The target was a DUF2147 domain-containing protein from Bacteroidota, possibly a single domain of it, and the binder was a 118-residue nanobody (VHH). The site combined strands bearing charged side chains with an adjoining hydrophobic loop.

Target sequence: MFLSLYSLFLCLFFQTSNFEGKWVSVDDETGIEKSIISLYVQNDKLYGKIEKLLQDGDKGKVCTNCKGSEKNQPIEGLLILKGLTKDGDSWTDGTILDPANGKEYDCTLTLNGPSKLKVRGFIGFSFLGRTQVWKRLE

Starting nanobody sequence: QVKLEESGGGLVQAGGSLRLSCAASGRTSSLRSMGWFRQTPGKERELVAAIVLDNDTTHYADSVKGRFTISRDNAKSTVYLQMNSLKPEDTAVYYCAAAGPRRRGRYWGPGTQVTVSS

Modelled complex:
């Protein structure tokens, strides 16, 4: 029976982190859905890229306050979560870029169930920061 | 690469005041925040106060609000903790701490004992 070998082979290539996929970022003060963020793991680090801005007034915006190679780049397509390392059930020791002010913050990600992502941005010590809850899109 | 050294600890009567200093030396330009923690034997180290070096935003534990003030020298990498209206419950080893970006940039001083007698 040759079908069993192909079934095992197909199952082996399906490996998805429960953090990977598309998430809707949500402003913690207004509840407005701001963007779709694609989270992915590459070389054991987690990254996040803005795939789409959801508000019509934000379409076409560039990161005027960003530094270096990110200055004046379109906010759609911008890499904002950078180089997080897996630490138990969390991803930490990386950064999040805020395109509105061009500043990078320390970042920790944790899950609250399968469909909610707690995104903590902070300055040095974790208590000096804010937490947003993003919603899984897929 | 960053060293922190505390000073100003000691024995003080309840109701009294002490001022702790923390001098940071080495590659301090990457530091983003500094603060004070304290620890009594058998307990976890707890936050007392912290300051963001970019804009001087401060944060205090509830147990010290109104009594303690964190500040820093405008020209030096030195942070101060003014401790007023001290209580016996404030007795602890006080540690200066500094944080840069990422986990690798976490630094601690050796600690200074504060003892508040009744």
């Amino acid at each position: 029976m040759f079908l069993s070998l192909y079934s095992l082979f197909l199952c082996l290539f399906f490996q998805t982190s429960n953090f990977e996929g598309k998430w809707v970022s949500v402003d913690d003060e207004t509840g407005i859905e701001k963007s779709i963020i694609s989270l992915y793991v590459q070389n054991d680090k987690l990254y996040g890229k803005i795939e789409k801005l959801l508000q019509d007034g934000d379409k076409g915006k560039v990161c005027t306050n960003c530094k270096g190679s990110e200055k004046n780049q379109p906010i759609e397509g911008l890499l904002i979560l950078k180089g997080l390392t897996k630490d138990g059930d969390s991803w930490t020791d990386g950064t999040i870029l805020d395109p509105a002010n061009g500043k990078e913050y320390d970042c920790t990600l944790t899950l609250n169930g399968p469909s909610k992502l707690k995104v903590r941005g902070f300055i040095g010590f974790s208590f000096l920061g804010r937490t947003q809850v993003w919603k899984r899109l897929e | 690469q960053v060293k922190l050294e505390e000073s100003g600890g000691g024995l003080v009567q309840a109701g009294g005041s002490l001022r702790l200093s923390c001098a940071a030396s080495g590659r301090t330009s990457s530091l983003r925040s500094m603060g004070w923690f304290r620890q009594t034997p058998g307990k976890e180290r707890e936050l007392v106060a912290a300051i963001v070096l970019d804009n001087d935003t401060t944060h205090y534990a509830d147990s010290v609000k109104g009594r303690f003030t964190i500040s820093r020298d405008n020209a030096k990498s030195t942070v101060y903790l003014q401790m007023n209206s001290l209580k016996p419950e404030d007795t602890a080893v006080y540690y200066c701490a500094a944080a840069g970006p990422r986990r690798r940039g976490r630094y601690w001083g050796p600690g200074t004992q504060v003892t508040v007698s009744s």

Residues are numbered sequentially along each chain, not by an antibody scheme. All structures and outcomes were computed, and none was measured in an assay.

In the starting complex, binder F37, L47, A50, V52, H59, A97 and A99 lay against the target loop spanning I123 to L128, while binder S33 and R106 hydrogen-bonded to its backbone. Binder R32, D54 and R103 formed salt bridges with target D106, K103 and D87/D93, respectively. All substitutions were in the binder, and each variant was compared with the parent sequence, meaning the best design up to that point.

The first variant carried A99L and P101L, both in CDR3. The predicted outcome was a large loss of affinity, with no reliable binding pose. A99 had sat against target G124 and F125, whereas P101 only grazed target D106. Leucine may have been too large for the space at 99, but the two effects could not be separated. The starting design remained the parent sequence.

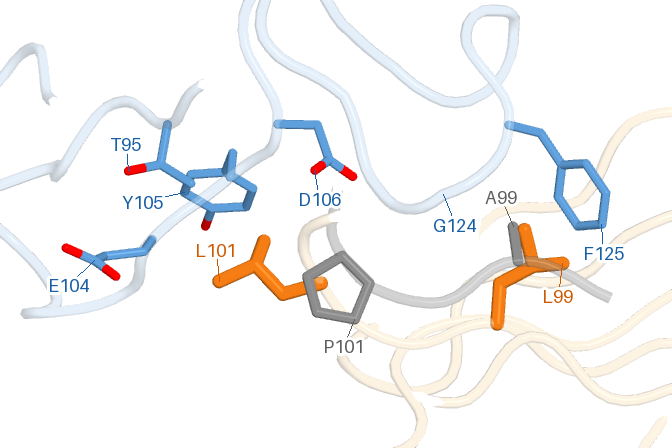
A99L and P101L near target T95, E104, Y105, D106, G124 and F125, with old side chains gray, new ones orange and target residues blue. Throughout, dashed lines are the polar contacts of just the one model drawn; the text counts only contacts that most of the models share.

A50Y in CDR2, with G100K in CDR3, appeared highly detrimental to predicted binding. A50 had rested on target F127 and L128, and G100 had lain at the margin of target D106 and G124. The variant could not be placed with confidence and was discarded. Either enlargement could have crowded the target loop.

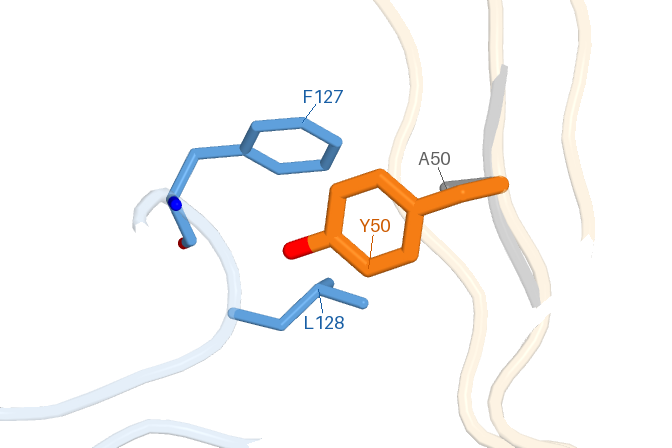
A50Y, laid onto the earlier design's pose, with target F127 and L128.

The binder was next changed by S33D in CDR1. What followed was a severe impairment of modelled binding, and the substitution was dropped. Serine had hydrogen-bonded to the backbone of target I123 and touched F125, but aspartate gave no dependable complex. A larger, charged group that cannot donate a hydrogen bond probably suited this hydrophobic setting poorly.

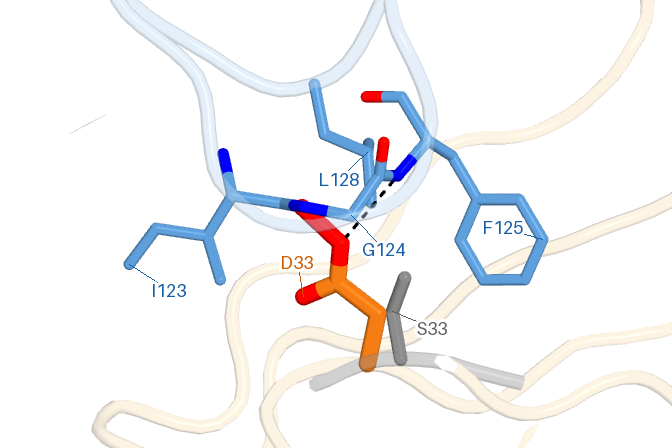
S33D with target I123, G124, F125 and L128.

With S33N and the CDR3 substitution R106K in place, predicted binding fell sharply. S33 and R106 had bonded to the backbone of target I123 and G124, respectively, and no trustworthy pose emerged without them. Asparagine is neutral but similar in size to aspartate, so limited room at 33 would fit both results, although R106K may also have contributed. Neither substitution was kept.

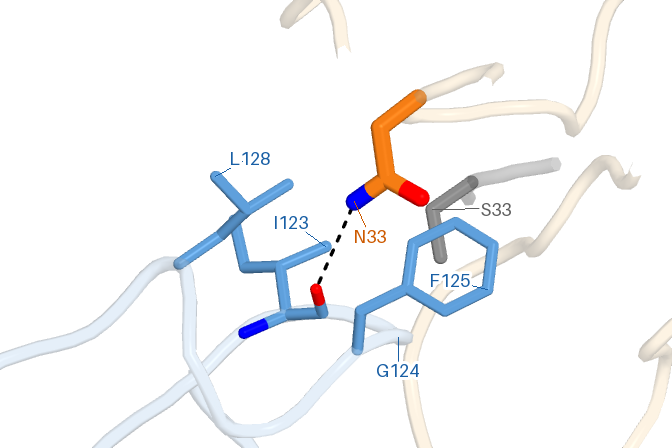
S33N with target I123, G124, F125 and L128.

Introducing P101W gave a predicted improvement in binding. Where proline had only skimmed target D106, tryptophan lay against target T95, E104 and Y105, and binder R106 gained a salt bridge to target D106. The indole probably covered strand surface that proline had left exposed, since even polar residues offer nonpolar carbons for packing. This variant became the parent sequence.

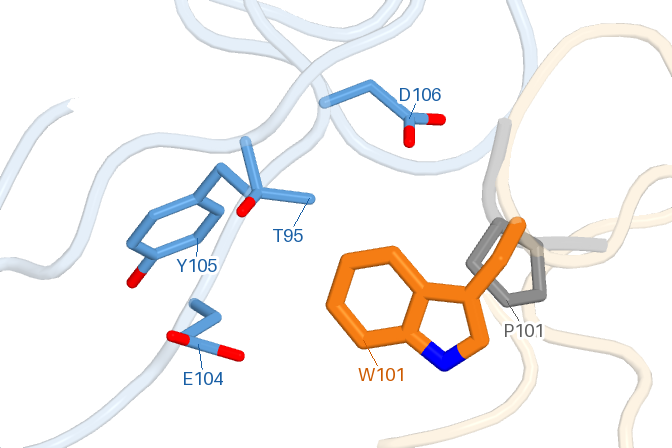
P101W with target T95, E104, Y105 and D106.

Following R102N and R103A in CDR3, computed binding was greatly reduced, and the pose became uncertain. Both arginines had contacted target D93, with R103 forming a salt bridge to it. Their backbones had also hydrogen-bonded to the target, R102 to D106 and R103 to D93. Removing positive charge from beside this acidic patch was a plausible cause, though neither substitution could be singled out. Both were rejected.

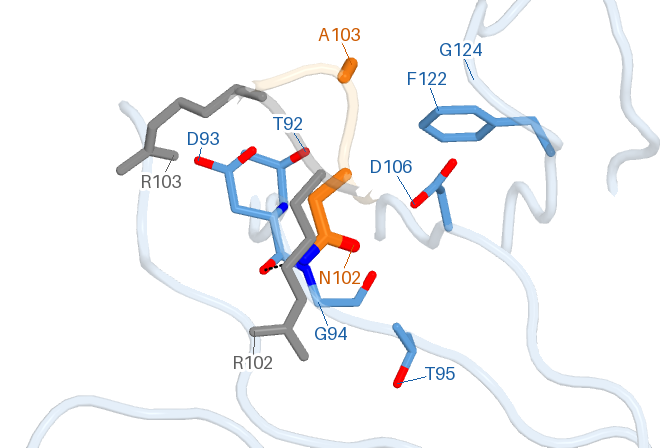
R102N and R103A with target residues including D93, G94, T95 and D106.

For G35E in CDR1, the predicted outcome was a large loss of affinity. Glycine had made only marginal contact with target F125, yet the glutamate variant had no convincing pose and was set aside. The absence of a side chain may have been what left room for the phenylalanine ring, and a buried charge would have added to the cost.

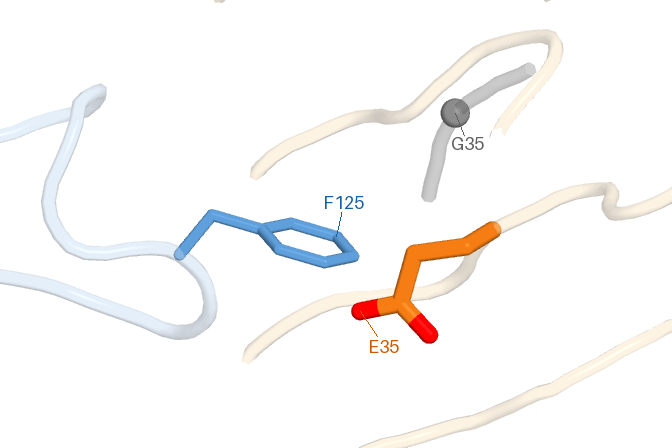
G35E with target F125.

R32H in CDR1 appeared detrimental to predicted binding and was not retained. Histidine kept contact with target I123 and added G124, but lacked arginine's hydrogen bond to the backbone of target E104. The pose shifted: binder S33 and V52 lost their interactions with target I123, and binder W101 left target T95 for I123. New contacts, including a salt bridge from binder R102 to target E104, did not compensate. The reach of arginine may have helped hold the nanobody in register.

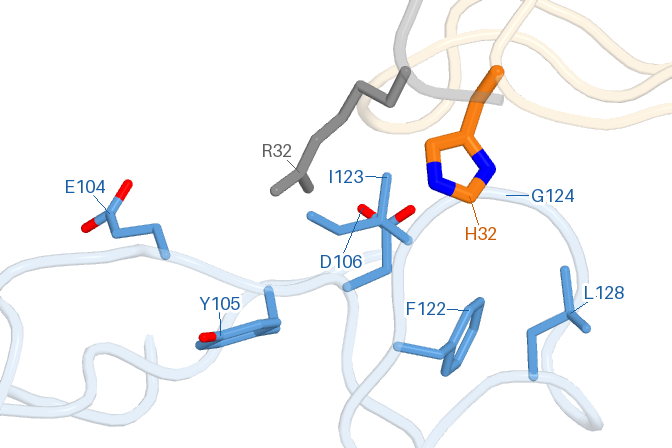
R32H with target residues including E104, D106, I123 and G124.

The parent sequence was then changed by W101R, and an impairment of modelled binding followed. Arginine gave up the packing on target T95, E104 and Y105 and merely brushed D106. Binder R102 and R106 also lost their bonds to target D106, and R106 no longer lay against target G124. Despite the nearby acids, this position seemed to benefit more from nonpolar surface than from positive charge. W101 stayed.

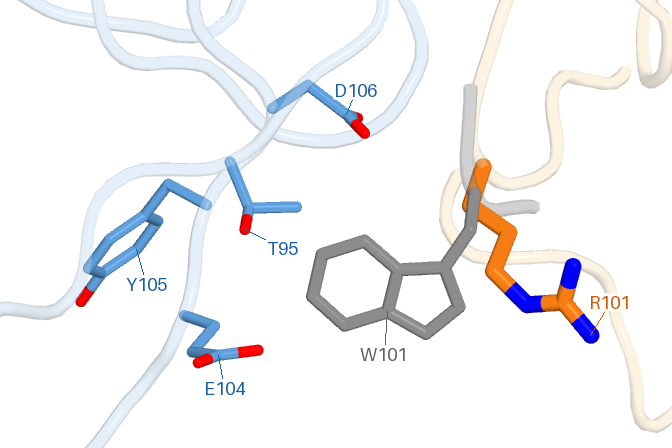
W101R with target T95, E104, Y105 and D106.

With R102E in place, predicted binding fell steeply, leaving no credible pose. Arginine had lain against target D93 and bonded through its backbone to target D106. Glutamate could in principle make the same backbone bond, so repulsion by these aspartates was the likelier explanation. A need for positive charge here would also fit the R102N/R103A result. R102 was retained.

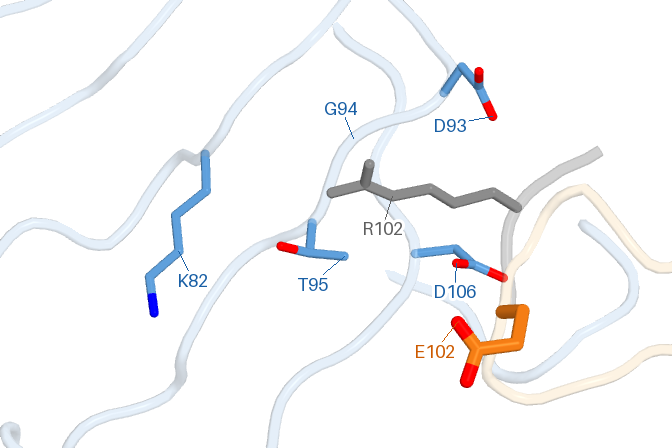
R102E, laid onto the earlier design's pose, with target K82, D93, G94, T95 and D106.

Introducing W101N with R106T produced a decline in computed binding. Asparagine lost the contacts with target T95, E104 and Y105 and only approached D106. Threonine grazed target F125, lacking arginine's salt bridge to D106 and its hydrogen bond to the G124 backbone. Binder R103 also lost its backbone bond to target D93. Both shorter side chains thus gave up contacts, and the decline could not be apportioned between them. The parent sequence was unchanged.

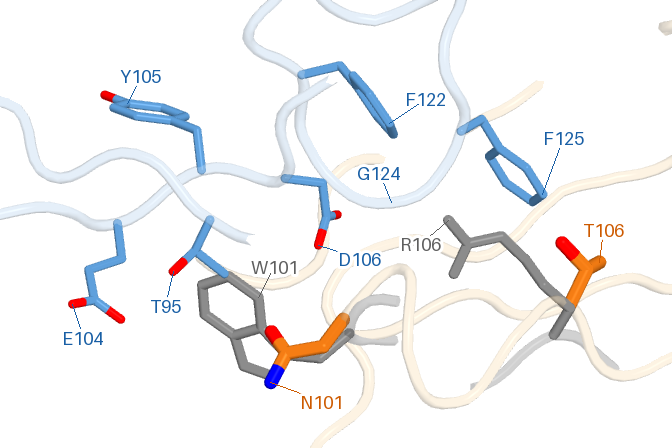
W101N and R106T with target residues including T95, E104, Y105, D106, G124 and F125.

Following G35Y, predicted binding was heavily reduced. Tyrosine might have stacked with target F125, which glycine had scarcely touched, but no reliable complex was obtained and G35 was kept. Because an aromatic and an acidic side chain had fared alike, lack of space was the simplest inference.

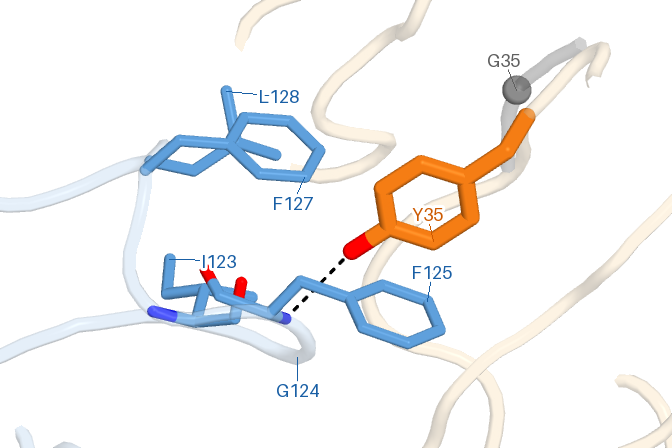
G35Y with target I123, G124, F125, F127 and L128.

For M34I in CDR1 combined with A99L, the predicted outcome was a major loss of affinity, without a well-defined pose. M34 had been peripheral to target F125, whereas A99 had directly contacted target G124 and F125. Both variants containing A99L had now lost their pose, which suggested crowding at 99, although that substitution was never tested alone. The pair was discarded.

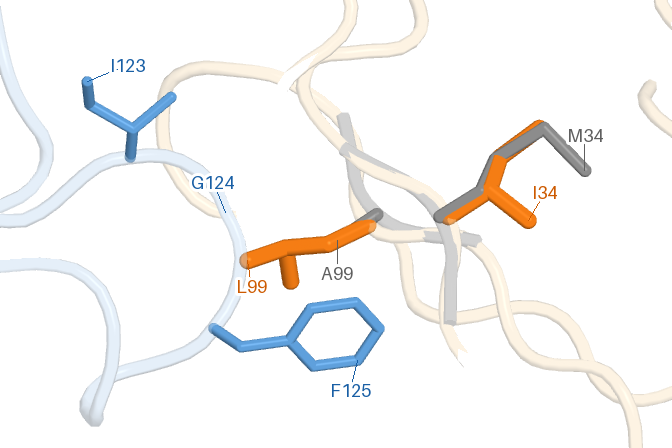
A99L and M34I, laid onto the earlier design's pose, with target I123, G124 and F125.

D54E in CDR2, together with G105N in CDR3, appeared beneficial to predicted binding. Glutamate preserved the salt bridge to target K103, and neither glycine nor asparagine at binder position 105 contacted the target consistently. Binder W101 gained contact with target D106, and binder R102 bonded to the backbone of target D93. However, binder R103 lost its packing on D93, and binder R106 its salt bridge to D106. These exchanges did not clearly explain the gain or show which substitution produced it. Both entered the parent sequence.

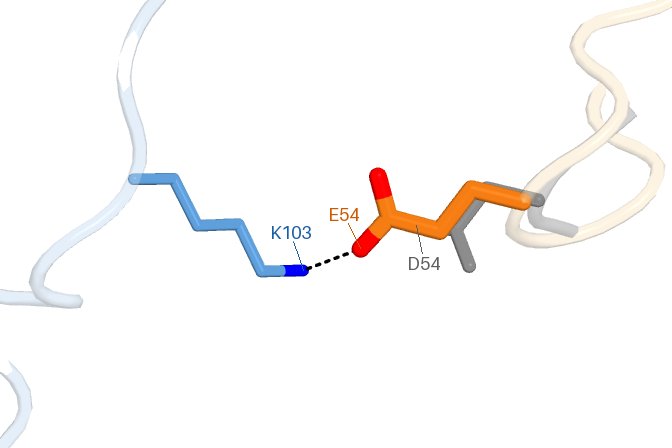
D54E with target K103.

The binder was then changed by W101L, which was followed by an enhancement of modelled binding. Leucine kept the packing on target T95, E104 and Y105 but not D106. New contacts formed between binder V52 and target L128, binder R102 and target T95, and binder R103 and target D93, while binder S33 lost contact with target F125. A more compact hydrophobic group may have covered the patch while letting its neighbours settle closer, and L101 was carried forward. The result also pointed to A99L as the liability in the first variant, although the surrounding sequence differed.

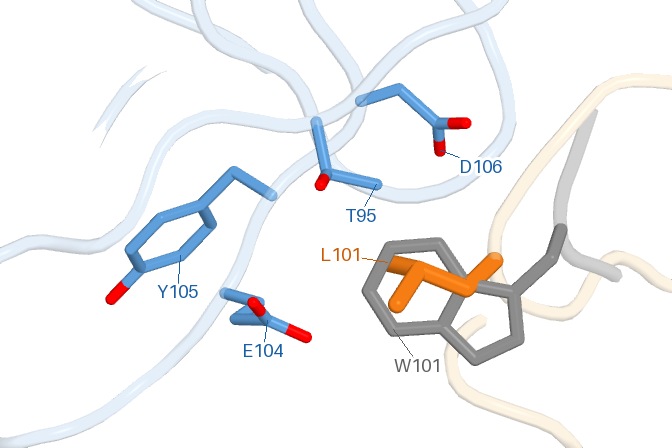
W101L with target T95, E104, Y105 and D106.

With E54W in place, predicted binding stayed about level. Glutamate had both lain along target K103 and formed a salt bridge with it. Tryptophan lost the salt bridge but packed against target K103, Y105 and I123. The broader nonpolar contact apparently offset the lost charge pair, and the parent sequence kept E54.

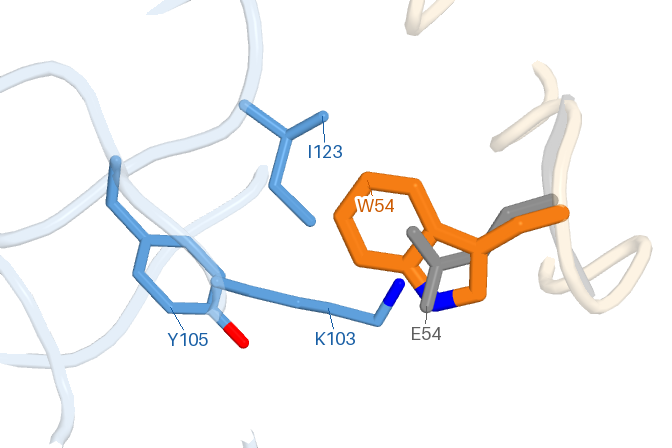
E54W with target K103, Y105 and I123.

The best design differed from the start by D54E, P101L and G105N. Its predicted binding was much better, and its interface was modelled with confidence.

Final nanobody sequence: QVKLEESGGGLVQAGGSLRLSCAASGRTSSLRSMGWFRQTPGKERELVAAIVLENDTTHYADSVKGRFTISRDNAKSTVYLQMNSLKPEDTAVYYCAAAGLRRRNRYWGPGTQVTVSS

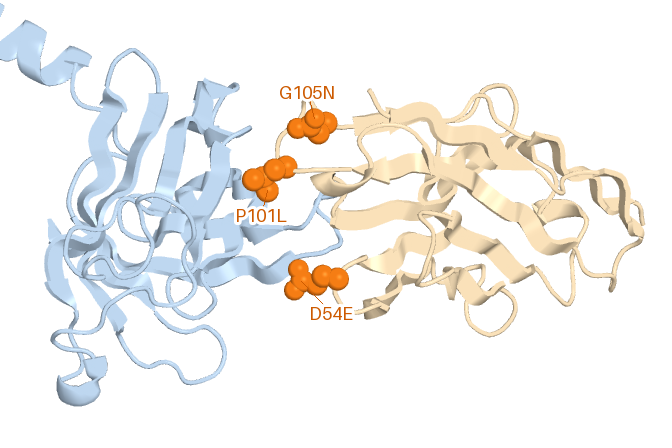
The final complex, with the target pale blue, the binder pale orange and the side chains that differ from the start shown as orange spheres.

Overall, the predictions favored a close fit around the target loop from I123 to L128. Binder F37, L47, V52, H59 and A97, none of which was varied, lined it alongside the small residues S33, G35, A50 and A99. Every variant that enlarged one of those small residues lost its pose, although only positions 33 and 35 were tested singly.

On the target strands, the predictions favored a hydrophobic side chain at binder position 101 to cover target T95, E104 and Y105, with leucine preferred to tryptophan and tryptophan to proline or arginine. They also favored arginine at binder position 32, reaching the target E104 backbone, and at 102, beside target D93 and D106. Binder R103 and R106 appeared worth keeping for their contacts with target D93, D106 and G124, on the weaker evidence of paired substitutions. Binder position 54, facing target K103, accepted either an acid or a large aromatic. The features to avoid were added bulk against the hydrophobic loop, a polar side chain at 101 and negative charge beside the target's aspartates.